User: The target is chorismate--pyruvate lyase from Mycobacteriaceae: MTVNSAQLLPSNAPVAVPACADHDAPGPVTHGEPSQRCLLSEQEIRAFSRDLRILLATNGTLTRILSVLIDEEVAVRVLEQTIETRSPELPQFEAFGDSRVLRRKVILEGKVSERPFVAADSSIAIDLLPSSVEANLKQTKRPIGEIMASSHLELFKEKPEFWMGDTPGWAVPAMNHALRQKTVGRRYRMIIEGQPAVVVSEYFPLDLF
The starting minibinder is: MSNMSAEEVEALQYYVLDLIREIQKFPITEEIRELFKRFGDVYEKLRRGLTPEAIRELIEIAERLKEILERLRRERAAQ

Computed backbone of the complex, before any changes:
Amino acid sequence: MTVNSAQLLPSNAPVAVPACADHDAPGPVTHGEPSQRCLLSEQEIRAFSRDLRILLATNGTLTRILSVLIDEEVAVRVLEQTIETRSPELPQFEAFGDSRVLRRKVILEGKVSERPFVAADSSIAIDLLPSSVEANLKQTKRPIGEIMASSHLELFKEKPEFWMGDTPGWAVPAMNHALRQKTVGRRYRMIIEGQPAVVVSEYFPLDLF
Amino acid sequence: MSNMSAEEVEALQYYVLDLIREIQKFPITEEIRELFKRFGDVYEKLRRGLTPEAIRELIEIAERLKEILERLRRERAAQ
């Protein structure tokens, strides 16, 4: 089980990067497996900076918390949004079934500074949701949680999984610190009206926090 | 075959990122967006191994981005 958010430490000690030998693909496994990540223990997460621990622990709106931490309004920059006929064959997507999948890749950045902080990749099983949600997603750049809330849909975020990995290639040009090697990944499902219809993956480069 | 060291490949990747940073000061066209995506893909390939094919792709991306940046700067100066 992942870290309980109630265990916030008072110290602001410098973060030692955990030694994790695994890349997104484990050494002998290379066949299209998107990642075998080094899952982070509660102890390893406590070694991160206070700001990062707050971001990882939040069950609220990430953009709002980030804006407080960076003392600047956060803008969402959409890098790519596509609709695919089906999900990848990965465990996190099993509940999507044969639904079309909307993929949205974004950067959370300072609105004034334009400094990037977080990359996010959302997959939405749009055929499991009301058609009005699809239209809203196509028409706006709003965070997915806000769209669900404004649509009066009941939303529950499952407990996230955390790992240490690398910045995904799609985010590297936009993150502008390209060859950074270590990034904390966070992934969770959103249950919308009882349907596990959303998978969110978020990436927090360590040297930014 | 071109024999770039790991350090030389890394330096070229940083050079491409500098080009990307400069190009982002201009409106992003579909052509530019596709080249950025190609760079992201080759970056991941290069982390798995410094194959001649991936190195060649990186060089091509760098050349294309350099040409685009020079064009964008020229067009801005003519305005």

Expert: All structures and outcomes here are computed predictions, not measurements.

User: Binder Y43, in helix 2, rests against target V172 and L179 and hydrogen-bonds to the A178 backbone. How does Y43->F fare against the starting design?

Expert: It is predicted to fare worse, so the start remains the baseline. F43 keeps the nonpolar contacts but has no hydroxyl for the hydrogen bond, which probably explains the loss. The pose also shifts.

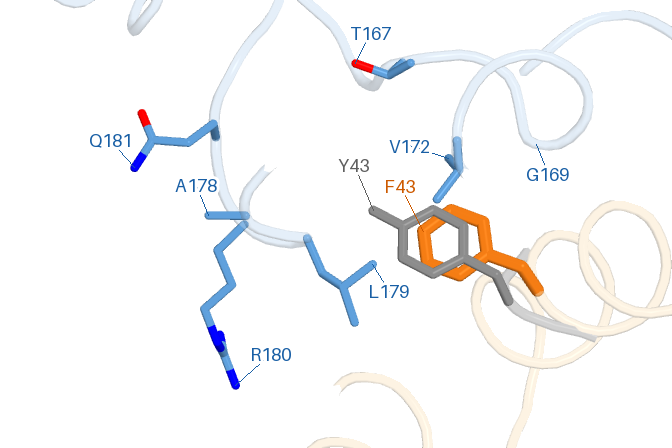
Y43->F near target V172, A178 and L179, with the old side chain gray, the new one orange and target residues blue. Dashes in these pictures mark polar contacts in a single prediction; a bond that most other predictions lack is treated as absent in the text.

User: Binder F36, also in helix 2, lies against target P173. Does F36->I gain or lose affinity?

Expert: Neither; predicted affinity is about the same, and the baseline stays. I36 still meets the proline, and binder F39 joins it as the pose shifts. An aromatic ring seems unnecessary at position 36.

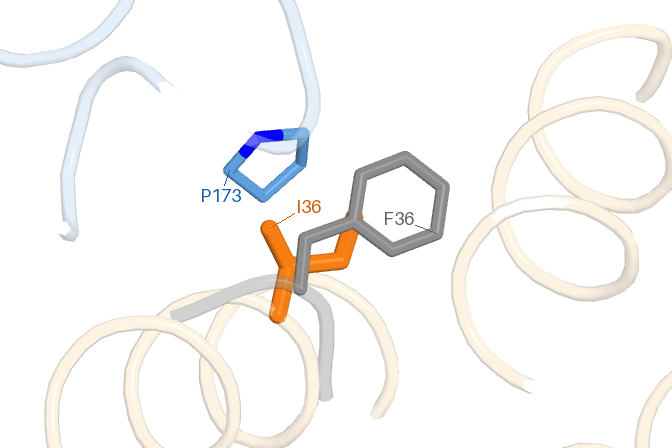
F36->I beside target P173.

User: Binder F39, in helix 2, only grazes target V172 and P173. Is complex formation favored or disfavored by F39->Y?

Expert: Disfavored, in the prediction. The binder shifts, and Y39 brushes the same residues plus target L179. The added hydroxyl may be poorly suited to these nonpolar surroundings.

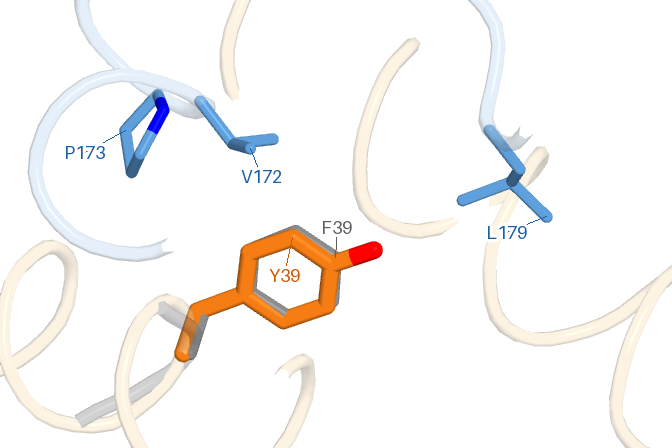
F39->Y near target V172, P173 and L179, with the old binder overlaid on the new pose.

User: Binder E44, in helix 2, sits against target G169 and hydrogen-bonds to its backbone. Is binding diminished in the E44->M mutant?

Expert: Yes, predicted binding is greatly diminished. No reliable pose emerges, so the new contacts are unknown. Methionine probably cannot replace the carboxylate as a partner for the backbone.

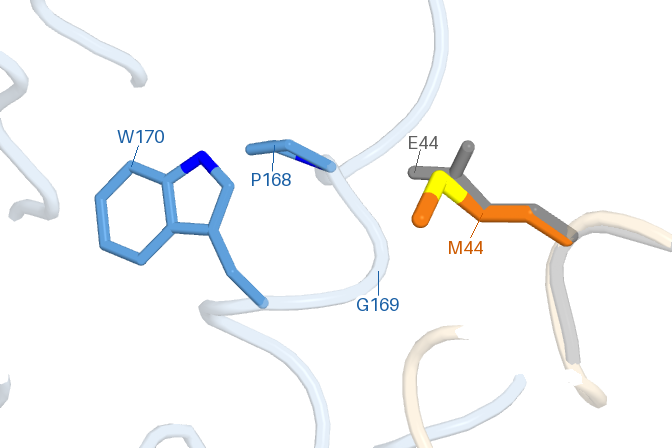
E44->M overlaid on the baseline pose, near target P168, G169 and W170.

User: Binder G40, in helix 2, has only faint contact with target G169. Does G40->L leave binding unchanged?

Expert: No, predicted binding falls sharply, and the binder cannot be placed with confidence. Having no side chain, glycine may allow a close approach that leucine blocks.

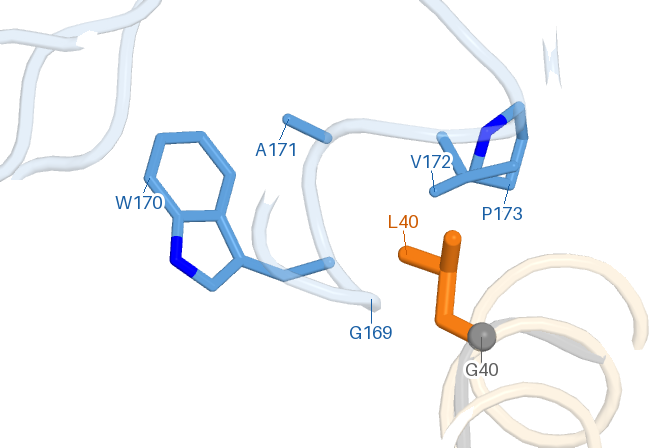
G40->L overlaid on the baseline pose, near target G169 through P173.

User: Binder Q13, in helix 1, leans on target L179. Would the Q13->E mutant lose its grip?

Expert: No, its grip is predicted to tighten, and it becomes the baseline. E13 still meets L179. In the shifted pose, binder Y14 gains a hydrogen bond to the target L179 backbone, while binder R47 loses its salt bridge with target D166. The benefit may come from this repositioning, since the new charge has no evident partner.

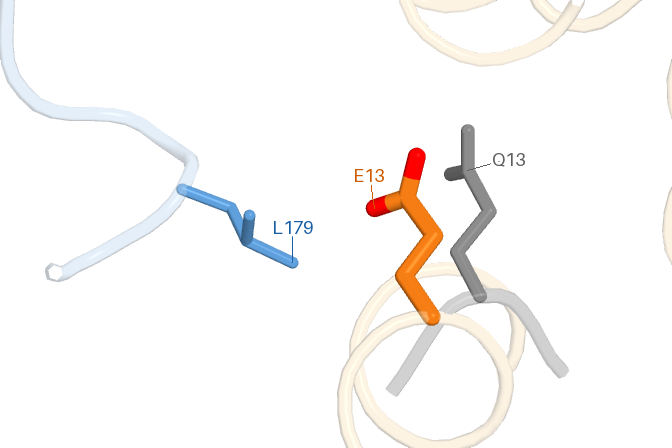
Q13->E beside target L179.

User: Binder Q24, in helix 1, just brushes target P173. How does Q24->M fare against the new baseline?

Expert: It is predicted to fare far worse. M24 only skims target R77, P173 and N176. Binder R47 leaves target D166 and lies near target R180, so repulsion between the arginines may contribute.

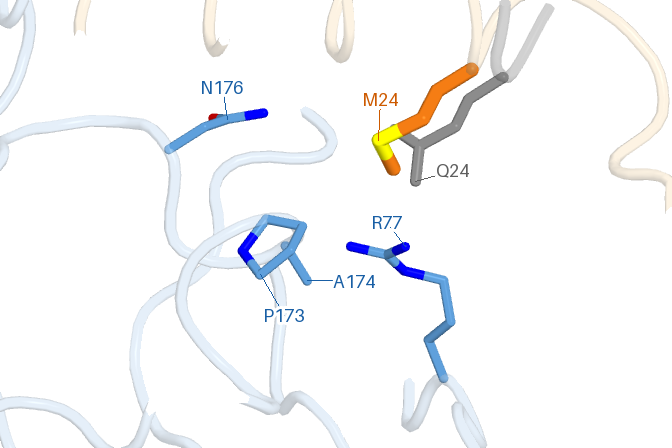
Q24->M near target R77, P173, A174 and N176.

User: Binder I20, in helix 1, presses against target P173. Does I20->G gain or lose affinity?

Expert: It loses a great deal of predicted affinity and has no dependable pose. Glycine removes the side chain that covers the proline and may also destabilize the helix.

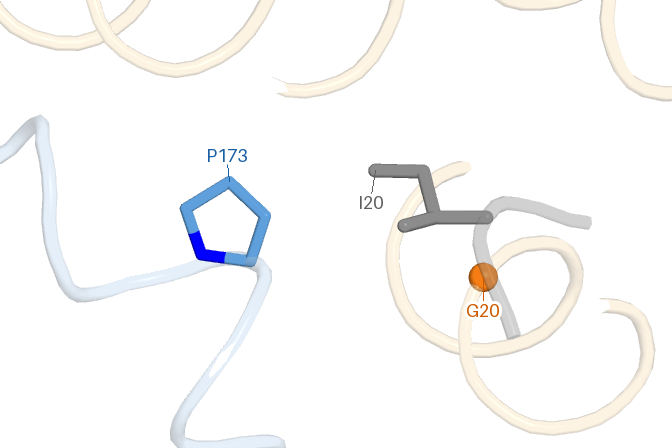
I20->G beside target P173.

User: Binder Y14, in helix 1, contacts target A178 and L179 and hydrogen-bonds to the L179 backbone. Does Y14->F favor or disfavor the complex?

Expert: The model disfavors it. F14 keeps only the packing against L179. Target R180 gains a salt bridge with binder E13 and a backbone hydrogen bond with binder Y43, but also has the like charge of binder R47 nearby. The missing hydroxyl and that repulsion probably outweigh the gains.

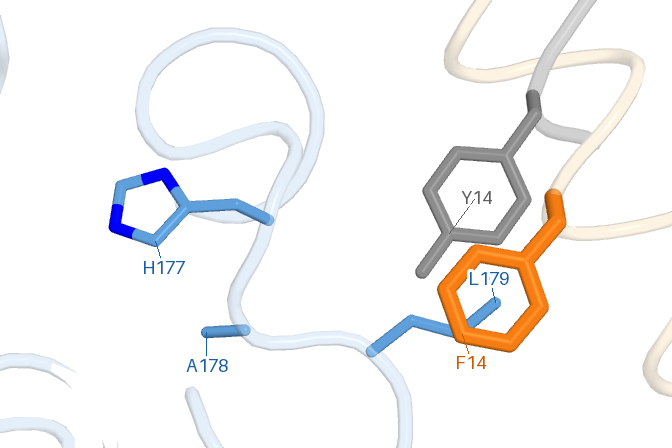
Y14->F near target H177, A178 and L179.

User: Back at binder F36, which rests on target P173, is binding diminished by F36->M?

Expert: No, predicted binding is about equal, and the baseline keeps F36. M36 holds the proline contact, as isoleucine does, suggesting that various sizable hydrophobic side chains can serve.

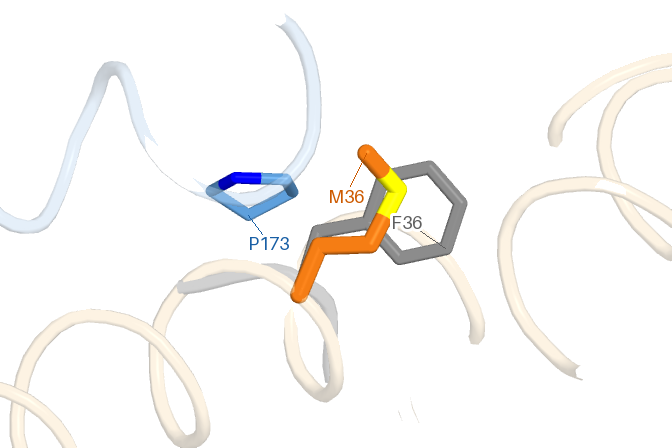
F36->M beside target P173.

User: In this baseline, binder F39 lies against target V172. Does F39->L leave binding unchanged?

Expert: No, computed binding drops steeply, with no trustworthy pose. Leucine is hydrophobic too, so the size and flat shape of the ring probably matter.

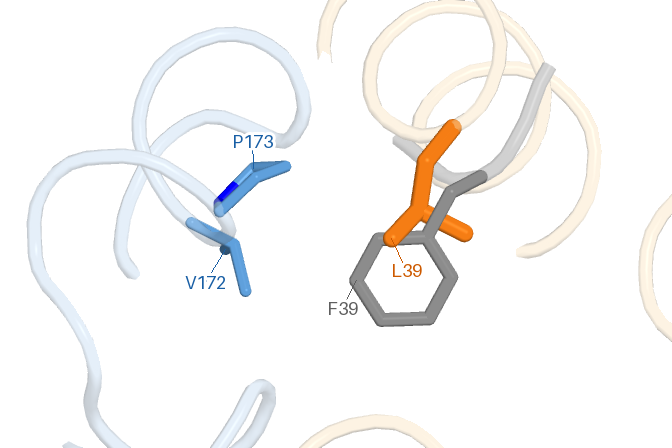
F39->L near target V172 and P173.

User: Binder R47, in helix 2, touches target D166. Would the R47->S mutant lose its grip?

Expert: No, a tighter grip is predicted, and the mutation joins Q13->E in the baseline. S47 hydrogen-bonds to target R180. As the pose shifts, R180 trades its salt bridge with binder E10 for one with binder E13, and binder Y43 gains packing and a hydrogen bond with target D166. Replacing a long, positive side chain with a small, polar one plausibly lets R180 settle in.

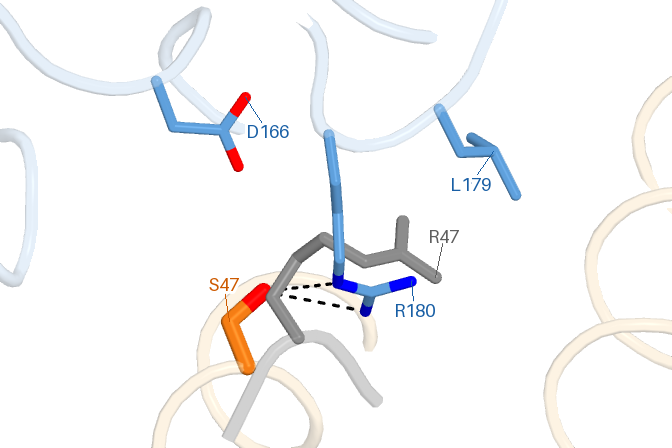
R47->S near target D166, L179 and R180.

User: Binder E44 now contacts target G32 and G169, still hydrogen-bonding to the G169 backbone. How does E44->R fare?

Expert: Far worse in the prediction, which leaves the pose uncertain. Arginine reverses the charge and cannot accept a hydrogen bond as glutamate does. Together with the methionine result, this suggests that the site needs a good acceptor.

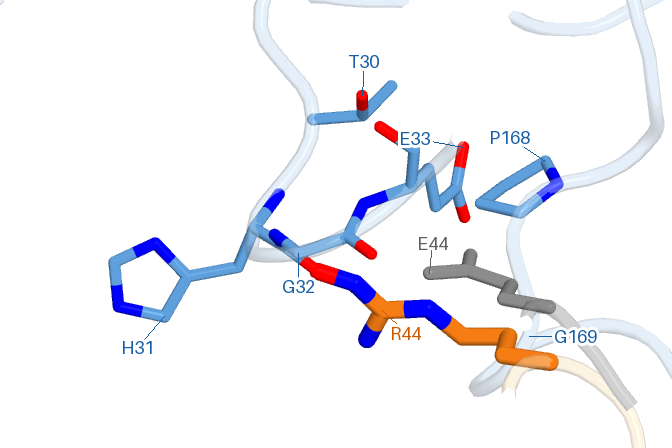
E44->R near target H31, G32, E33 and G169.

User: Binder L17, in helix 1, nestles against target L179. Does L17->D gain or lose affinity?

Expert: A large loss is predicted, and no clear placement emerges. Aspartate likely replaces a hydrophobic contact with a charge that is costly to bury.

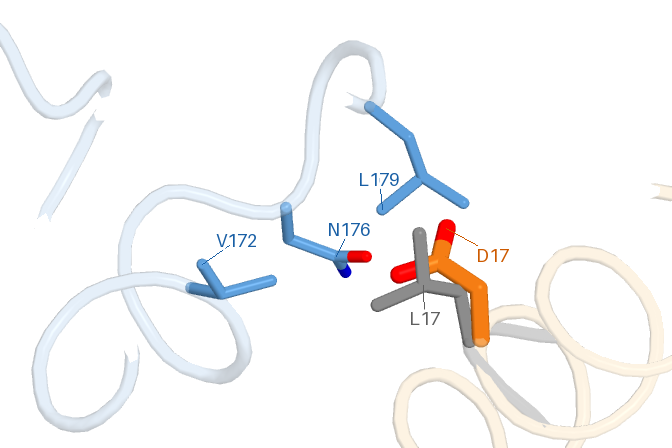
L17->D overlaid on the baseline pose, near target V172, N176 and L179.

User: Binder F39 now touches target V172 and P173 only lightly. Is complex formation favored or disfavored by F39->E?

Expert: Strongly disfavored in the model, with no reliable pose. A charge probably suits this nonpolar patch poorly. Such light contacts do not explain why tyrosine and leucine also lose; phenylalanine may help support the binder's own fold.

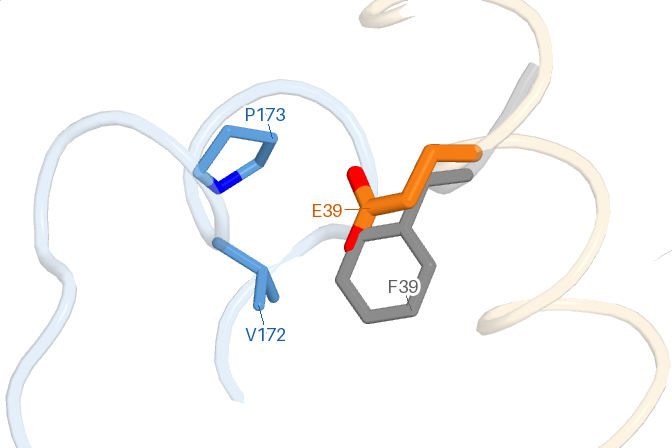
F39->E overlaid on the baseline pose, near target V172 and P173.

User: Which design is best overall?

Expert: The one carrying Q13->E + R47->S, which is predicted to bind far better than the start and has a confidently modelled interface: MSNMSAEEVEALEYYVLDLIREIQKFPITEEIRELFKRFGDVYEKLSRGLTPEAIRELIEIAERLKEILERLRRERAAQ

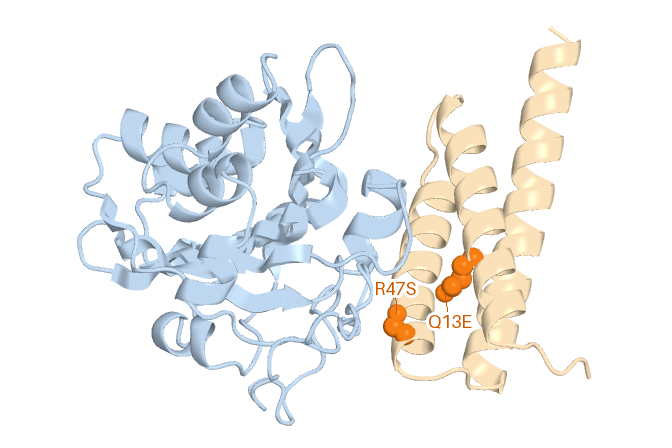
The final complex, with the target pale blue, the binder pale orange and the side chains changed by Q13->E + R47->S as orange spheres.

User: What does this target want from a binder?

Expert: The predictions favor hydrophobic cover for target V172, P173 and L179. Binder L17 meets L179, binder I20 and F36 meet P173, and binder Y43 spans V172 and L179. Position 36 also tolerates isoleucine or methionine, whereas position 39 prefers phenylalanine to every replacement tried.

Around that patch, they favor specific polar groups: tyrosine hydroxyls at binder positions 14 and 43, and glutamate at 44 for the target G169 backbone. Target R180 is suited by glutamate at binder position 13 and a small, neutral serine at 47. Binder K37 also forms a salt bridge with target E80, though no mutant tests its worth.

The predictions argue against bulk at binder position 40, negative charge at 17 or 39, glycine at 20, methionine at 24, replacing the carboxylate at 44, and a positive side chain close to target R180.